Q: What is the target, and where does the binder sit?

A: It is a bacterial DUF1653 domain-containing protein. The site covers several of its strands and nearby loops.

Q: I have the target's sequence: MFSFLQIKWFGITMKAGVYRHYKGAEYWVERVVRHSETEEELVVYQALYGERGWWARPKSMFIENVLIEDEEIPRFEWVRDSLDV

And the starting 67-residue minibinder: SEFSDNDLVLLVEFKSEDGIRIAIIIKPGGSFRYVFIPPDDDDDPEKLEKYQKKQKEILEEFKKAIS

This is the structural model for those sequences.
């Protein structure tokens, strides 16, 4: 049996738009959603490469910096507010 | 001006044999989307591209499981 979602409001600010992963791939970030059972916020995004699959990942992991050779860099960095075709 | 679309909730998670999780996102108008949740420690675009190639097969398996 599937759990039903409950809508909860938190004051969350994050830019929608195109983000670049530190390895160079770009993603379209559509929105933030909340997990119905854990209340964890998830970023919903689409790969702009390959099969252009849709993904979700915890917001905390999406917006964090990563350590690469002792340097903190953004895991995903906002690039622009719209898709270019 | 503060927030409009970030209140949507994740409905269901289903874990495939490959460890990829599937969830359903319910949108304000009642439509929904299947999304894939990568393993927690794996955001490498090359690995995600490989997972993308399997998404169709995994999604069909999931749909059978819930039908």
């Amino acid at each position: 049996m599937f759990s039903f979602l409950q809508i909860k409001w938190f004051g969350i600010t994050m830019k929608a738009g195109v983000y670049r992963h530190y390895k160079g791939a770009e993603y379209w970030v559509e929105r933030v959603v909340r997990h119905s059972e854990t209340e964890e916020e998830l970023v919903v995004y689409q790969a702009l490469y390959g099969e252009r699959g849709w993904w979700a990942r915890p917001k905390s992991m999406f917006i964090e910096n990563v350590l690469i050779e002792d340097e903190e860099i953004p895991r995903f960095e906002w690039v622009r507010d719209s898709l270019d075709v | 001006s503060e927030f409009s679309d970030n209140d949507l909730v994740l409905l269901v998670e289903f874990k495939s044999e490959d460890g990829i999780r599937i969830a359903i996102i319910i949108k304000p108008g009642g439509s929904f989307r299947y999304v894939f949740i990568p393993p927690d420690d794996d955001d490498d675009p090359e690995k995600l591209e490989k997972y993308q190639k399997k998404q169709k097969e995994i999604l069909e398996e999931f749909k059978k499981a819930i039908s």

How do they meet?

A: The binder's third strand pairs with target W54 and A56, while binder L48, Y51 and Q52 rest on target W55. All structures, and all judgments of whether binding rises, falls or holds, are computed rather than measured. Each round changes the parent, the best binder so far.

Q: What does Y34I/D43S/D44E do?

A: Predicted binding is weaker. Binder D43 hydrogen-bonds to target H21 and forms a salt bridge with target R75; serine offers only a backbone bond to target K23. The longer E44 loses D44's bridge to K23, while position 34 stays marginal. Lost charge pairing may be the cost.

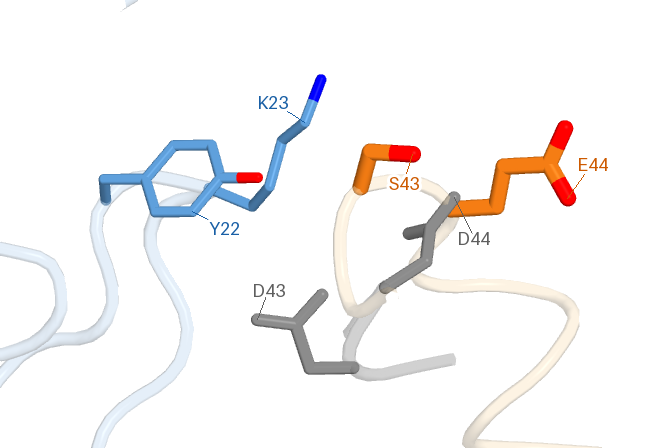
D43S/D44E near target Y22 and K23, with the old binder overlaid on the new pose, old side chains gray, new ones orange and target residues blue. Here and below, any dashes link polar atoms that lie close in one sampled model; the text counts only contacts that most of the models share.

Q: And F36A/I66V?

A: It ranks worse. Alanine keeps F36's backbone bonds to target W54 and A56 and still touches W55, though binder Q55 leaves that ring. Position 66 has no steady contact. Thinner packing around the tryptophan is a possible cause.

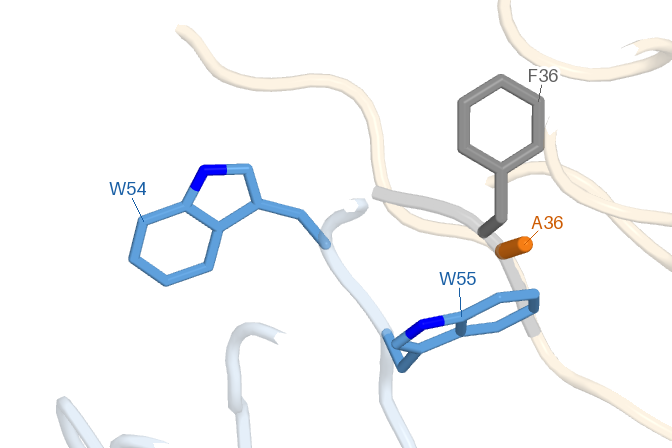
F36A beside target W54 and W55.

Q: How does F3K/V35L/Q52F fare?

A: It ranks worse too. Lysine loses F3's contact with target I12, and L35 trades target W55 for V44. F52 keeps glutamine's packing, but its ring cannot make the hydrogen bonds to the target's E51–G53 backbone. Any of these could matter.

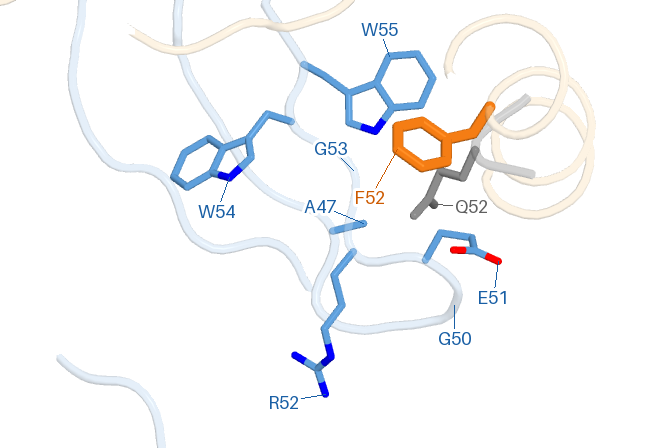
Q52F beside target E51, G53 and W55.

Q: What about V9M/E49V/I66F?

A: Predicted binding weakens. Position 9 goes from resting on target R34 to bonding with its backbone and touching V33. V49 keeps target Y49 but loses G50, and F66 makes no steady contact. This mixed picture offers no clear cause.

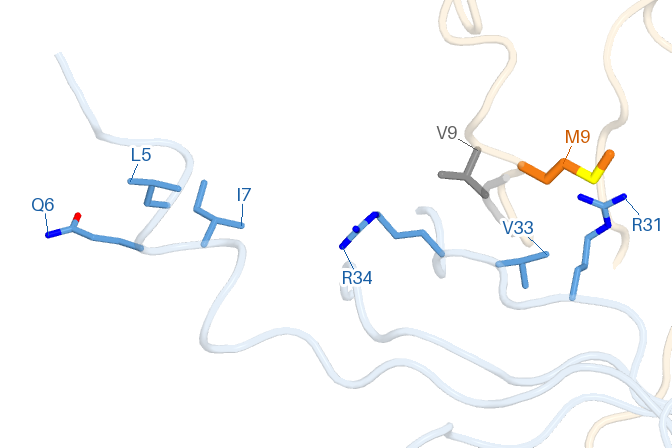
V9M near target R31, V33 and R34.

Q: And V9A/L10R/F62L?

A: It ranks about the same, so the parent stays. Binder A9 and L11 gain backbone bonds along the target's R34–S36 stretch, while positions 10 and 62 add little or no contact. Binder Q52 loses bonds to target R52 and G53, perhaps cancelling the gain.

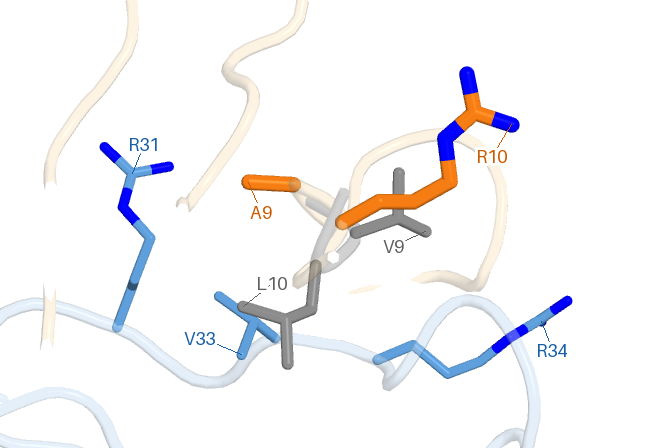
V9A/L10R near target R31, V33 and R34, with the old binder overlaid on the new pose.

Q: What happens with D7K/L11R/F36V?

A: It ranks far worse, and the binder cannot be placed reliably. In the parent, D7 and L11 only graze the target, while F36 pairs with its strand. With no new contacts to compare, the cause stays open.

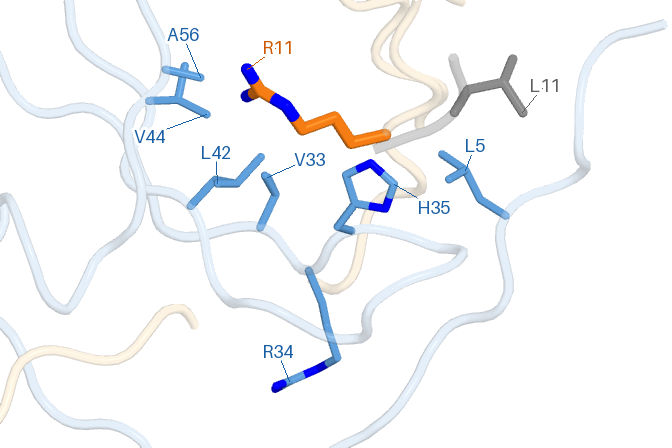
L11R overlaid on the parent's pose, near target V33, H35 and L42.

Q: And F36V/Q52R?

A: Predicted binding is weaker. V36 preserves the strand pairing. Arginine replaces Q52's bonds to the target's E51–G53 backbone with a bond to W54, and binder Q55 comes off target W55. The bulkier residue may fit this turn poorly, though valine could also contribute.

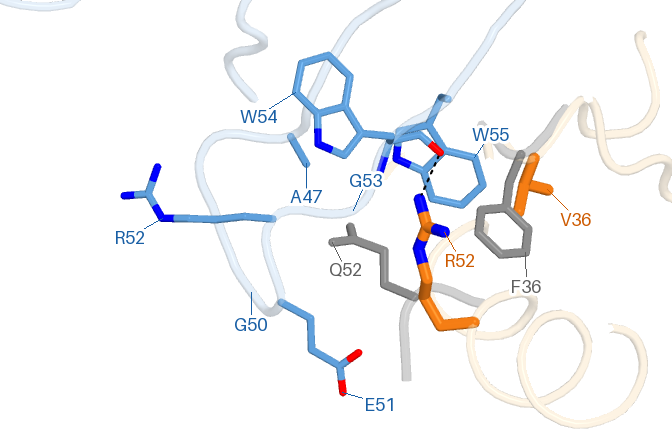
F36V/Q52R near target E51, G53, W54 and W55.

Q: What does L10R/V12F/K27Y do?

A: Predicted binding is stronger, and this becomes the parent. Where K27 only brushes target E30, tyrosine hydrogen-bonds to it and lies against E30 and R31. F12 reaches target S36, which valine does not. The pose shifts, and binder L11 engages target V33 and R34. These gains may outweigh placing positive R10 near target R34.

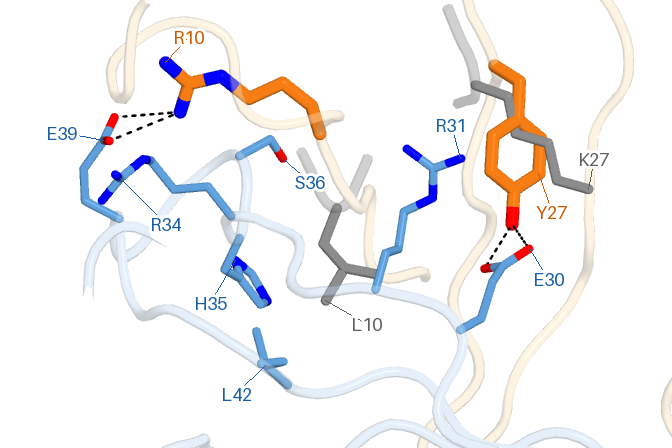
L10R/K27Y near target E30, R31 and R34.

Q: How about L11N/P38Y?

A: This ranks far worse. L11 nestles against target V33 and H35, with backbone bonds to R34 and S36; polar asparagine merely grazes S36. Position 38 leaves target W55 for A56 and R57. The pose shifts and binder V9 loses its backbone bond too, suggesting that the first strand comes loose.

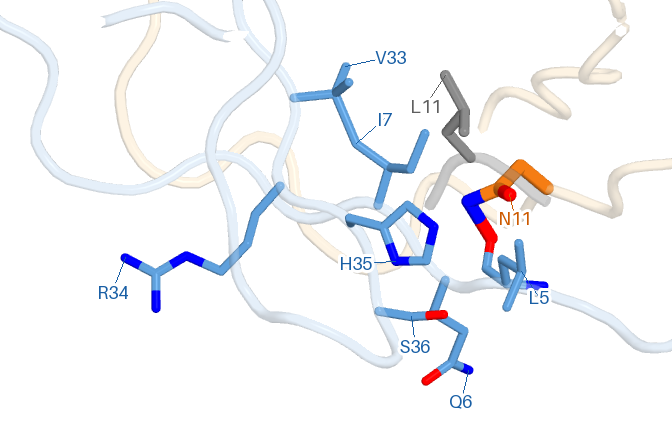
L11N beside target V33, R34, H35 and S36.

Q: And F36K/D42V?

A: It ranks better and is carried forward. K36 keeps the strand pairing and the contact with target W55, presumably through its long hydrocarbon stem. V42 gains a backbone bond to target R57 that the parent's aspartate lacks, and binder L48 reaches target Y27. Neither change can be credited alone.

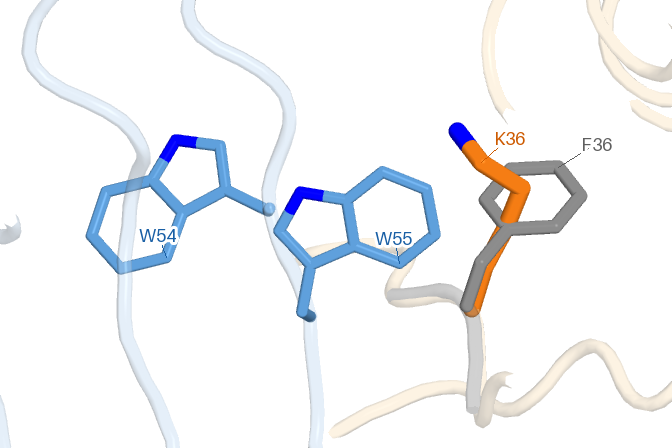
F36K beside target W54 and W55.

Q: What comes of V9A/Q52G?

A: Predicted binding is about unchanged, and the parent stays. Alanine loses V9's packing against target R31 and V33 but keeps the backbone bond to R34. Glycine gives up nearly all of Q52's contact with target E51 and W55. Binder D43 settles against target H21 and R75, possibly compensating.

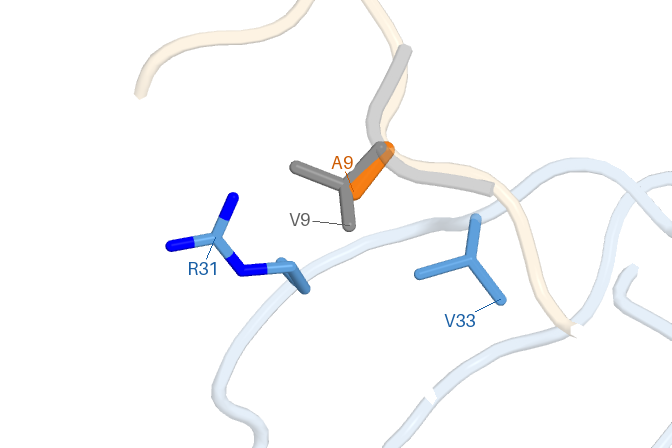
V9A beside target R31 and V33.

Q: And a round with D5E/L8E/Q55M?

A: Predicted binding is stronger, making this the parent. E5 no longer sits near target E41 as D5 does, which may ease repulsion. However, E8 loses leucine's packing against target R34 and E41, and position 55 has no steady contact either way. Binder K36 adds a bond to the backbone of target W54. The contacts explain the gain only partly.

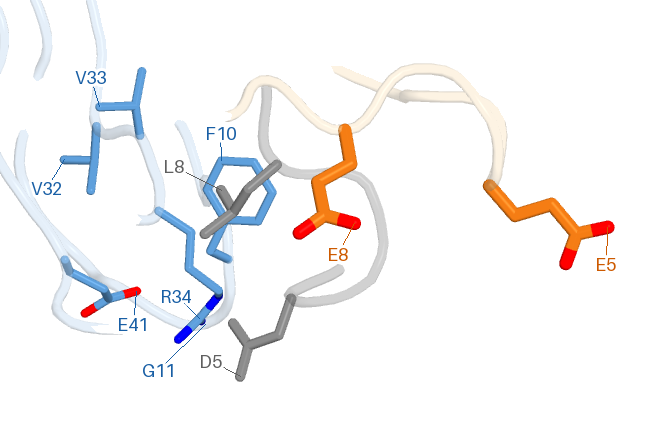
D5E/L8E near target R34 and E41.

Q: What about V9A/I24V/K47E?

A: It ranks worse. Alanine still touches target R31 but loses V33 and the backbone bond to R34, which may loosen the first strand. Positions 24 and 47 have no steady target contact, so any effect of theirs is probably indirect.

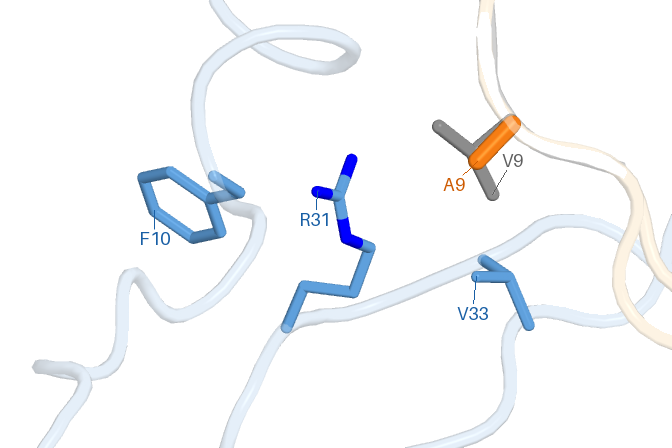
V9A near target F10, R31 and V33.

Q: How does E8L/R21K/D40G fare?

A: Predicted binding is far weaker, with no dependable placement on the target. In the parent, D40 rests on target M61, while E8 and R21 hardly reach the surface. Glycine might make the binder's loop too flexible, but that is conjecture.

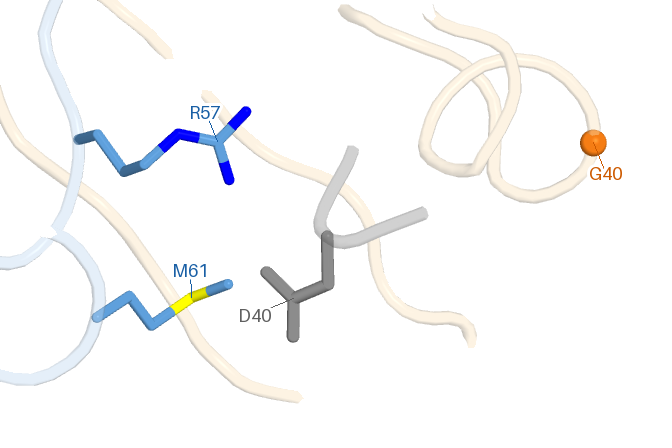
D40G overlaid on the parent's pose, near target R57 and M61.

Q: And V9A/Y51M?

A: That ranks worse. Alanine loses target V33 while keeping the bond to R34. Methionine gives up Y51's contact with target W55, and binder L48 leaves target Y27. Since V9A appears in rounds that hold level, the lost aromatic contact is a plausible cause, though not an isolated one.

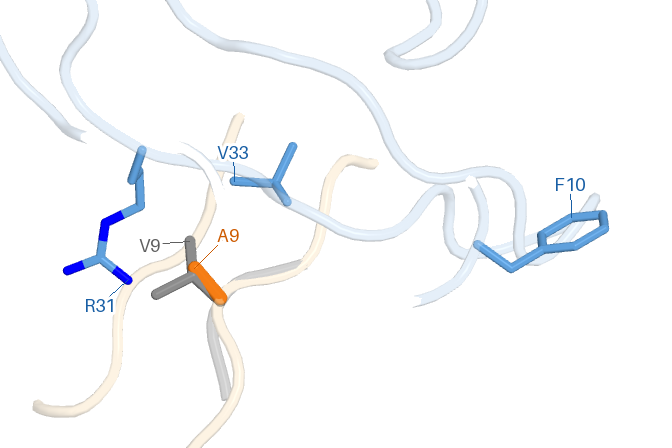
V9A with target F10, R31 and V33.

Q: What does V9A/R10L/K36Y do?

A: Predicted binding is weaker. A9 loses target V33 and the bond to R34, although L10 leans on R34 more than arginine does. Y36 retains the strand pairing and target W55, but lacks lysine's additional bond to W54. The lost hydrogen bonds may explain the drop.

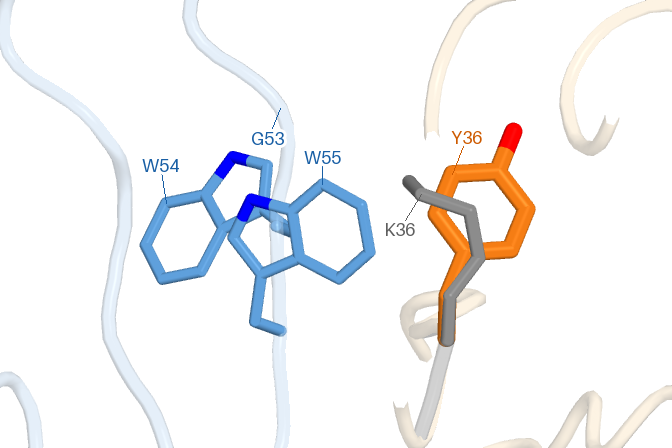
K36Y beside target G53, W54 and W55.

Q: Which design is best overall?

A: The one combining L10R/V12F/K27Y, F36K/D42V and D5E/L8E/Q55M. It ranks far better than the start, and its interface is predicted with confidence.

Its sequence is: SEFSENDEVRLFEFKSEDGIRIAIIIYPGGSFRYVKIPPDDVDDPEKLEKYQKKMKEILEEFKKAIS

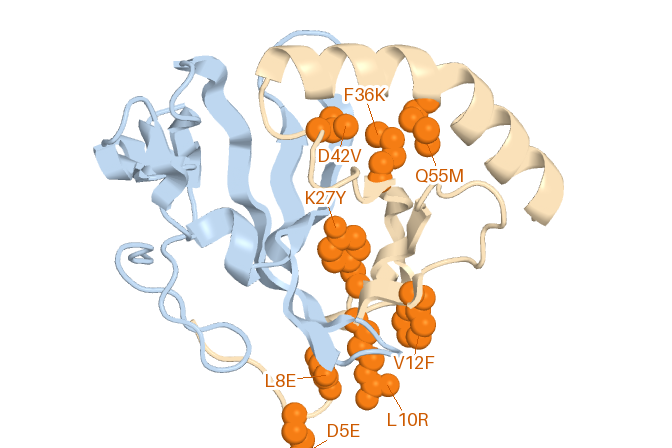
The final complex, with the target pale blue, the binder pale orange and side chains that differ from the start as orange spheres.

Q: So what does this target want from a binder?

A: The predictions favor backbone pairing backed by side-chain packing. Binder V9 and L11 pair with the target's R34–S36 stretch and cover V33 with nonpolar side chains. Binder position 36 pairs with target W54 and A56, where lysine offers both packing and an extra hydrogen bond.

Around target W55, they favor nonpolar and aromatic residues: binder V35, P38, L48 and Y51. Polar partners complete the interface, with binder Y27 and R33 meeting target E30, and acidic D43 and D44 meeting target R75 and K23.

Because the changes come in groups, the cautions are tentative. The predictions disfavor polar or charged residues at binder position 11, alanine or valine at 36, bulky residues at 52, glycine at 40, and losing either the ring at 51 or the salt bridges at 43 and 44.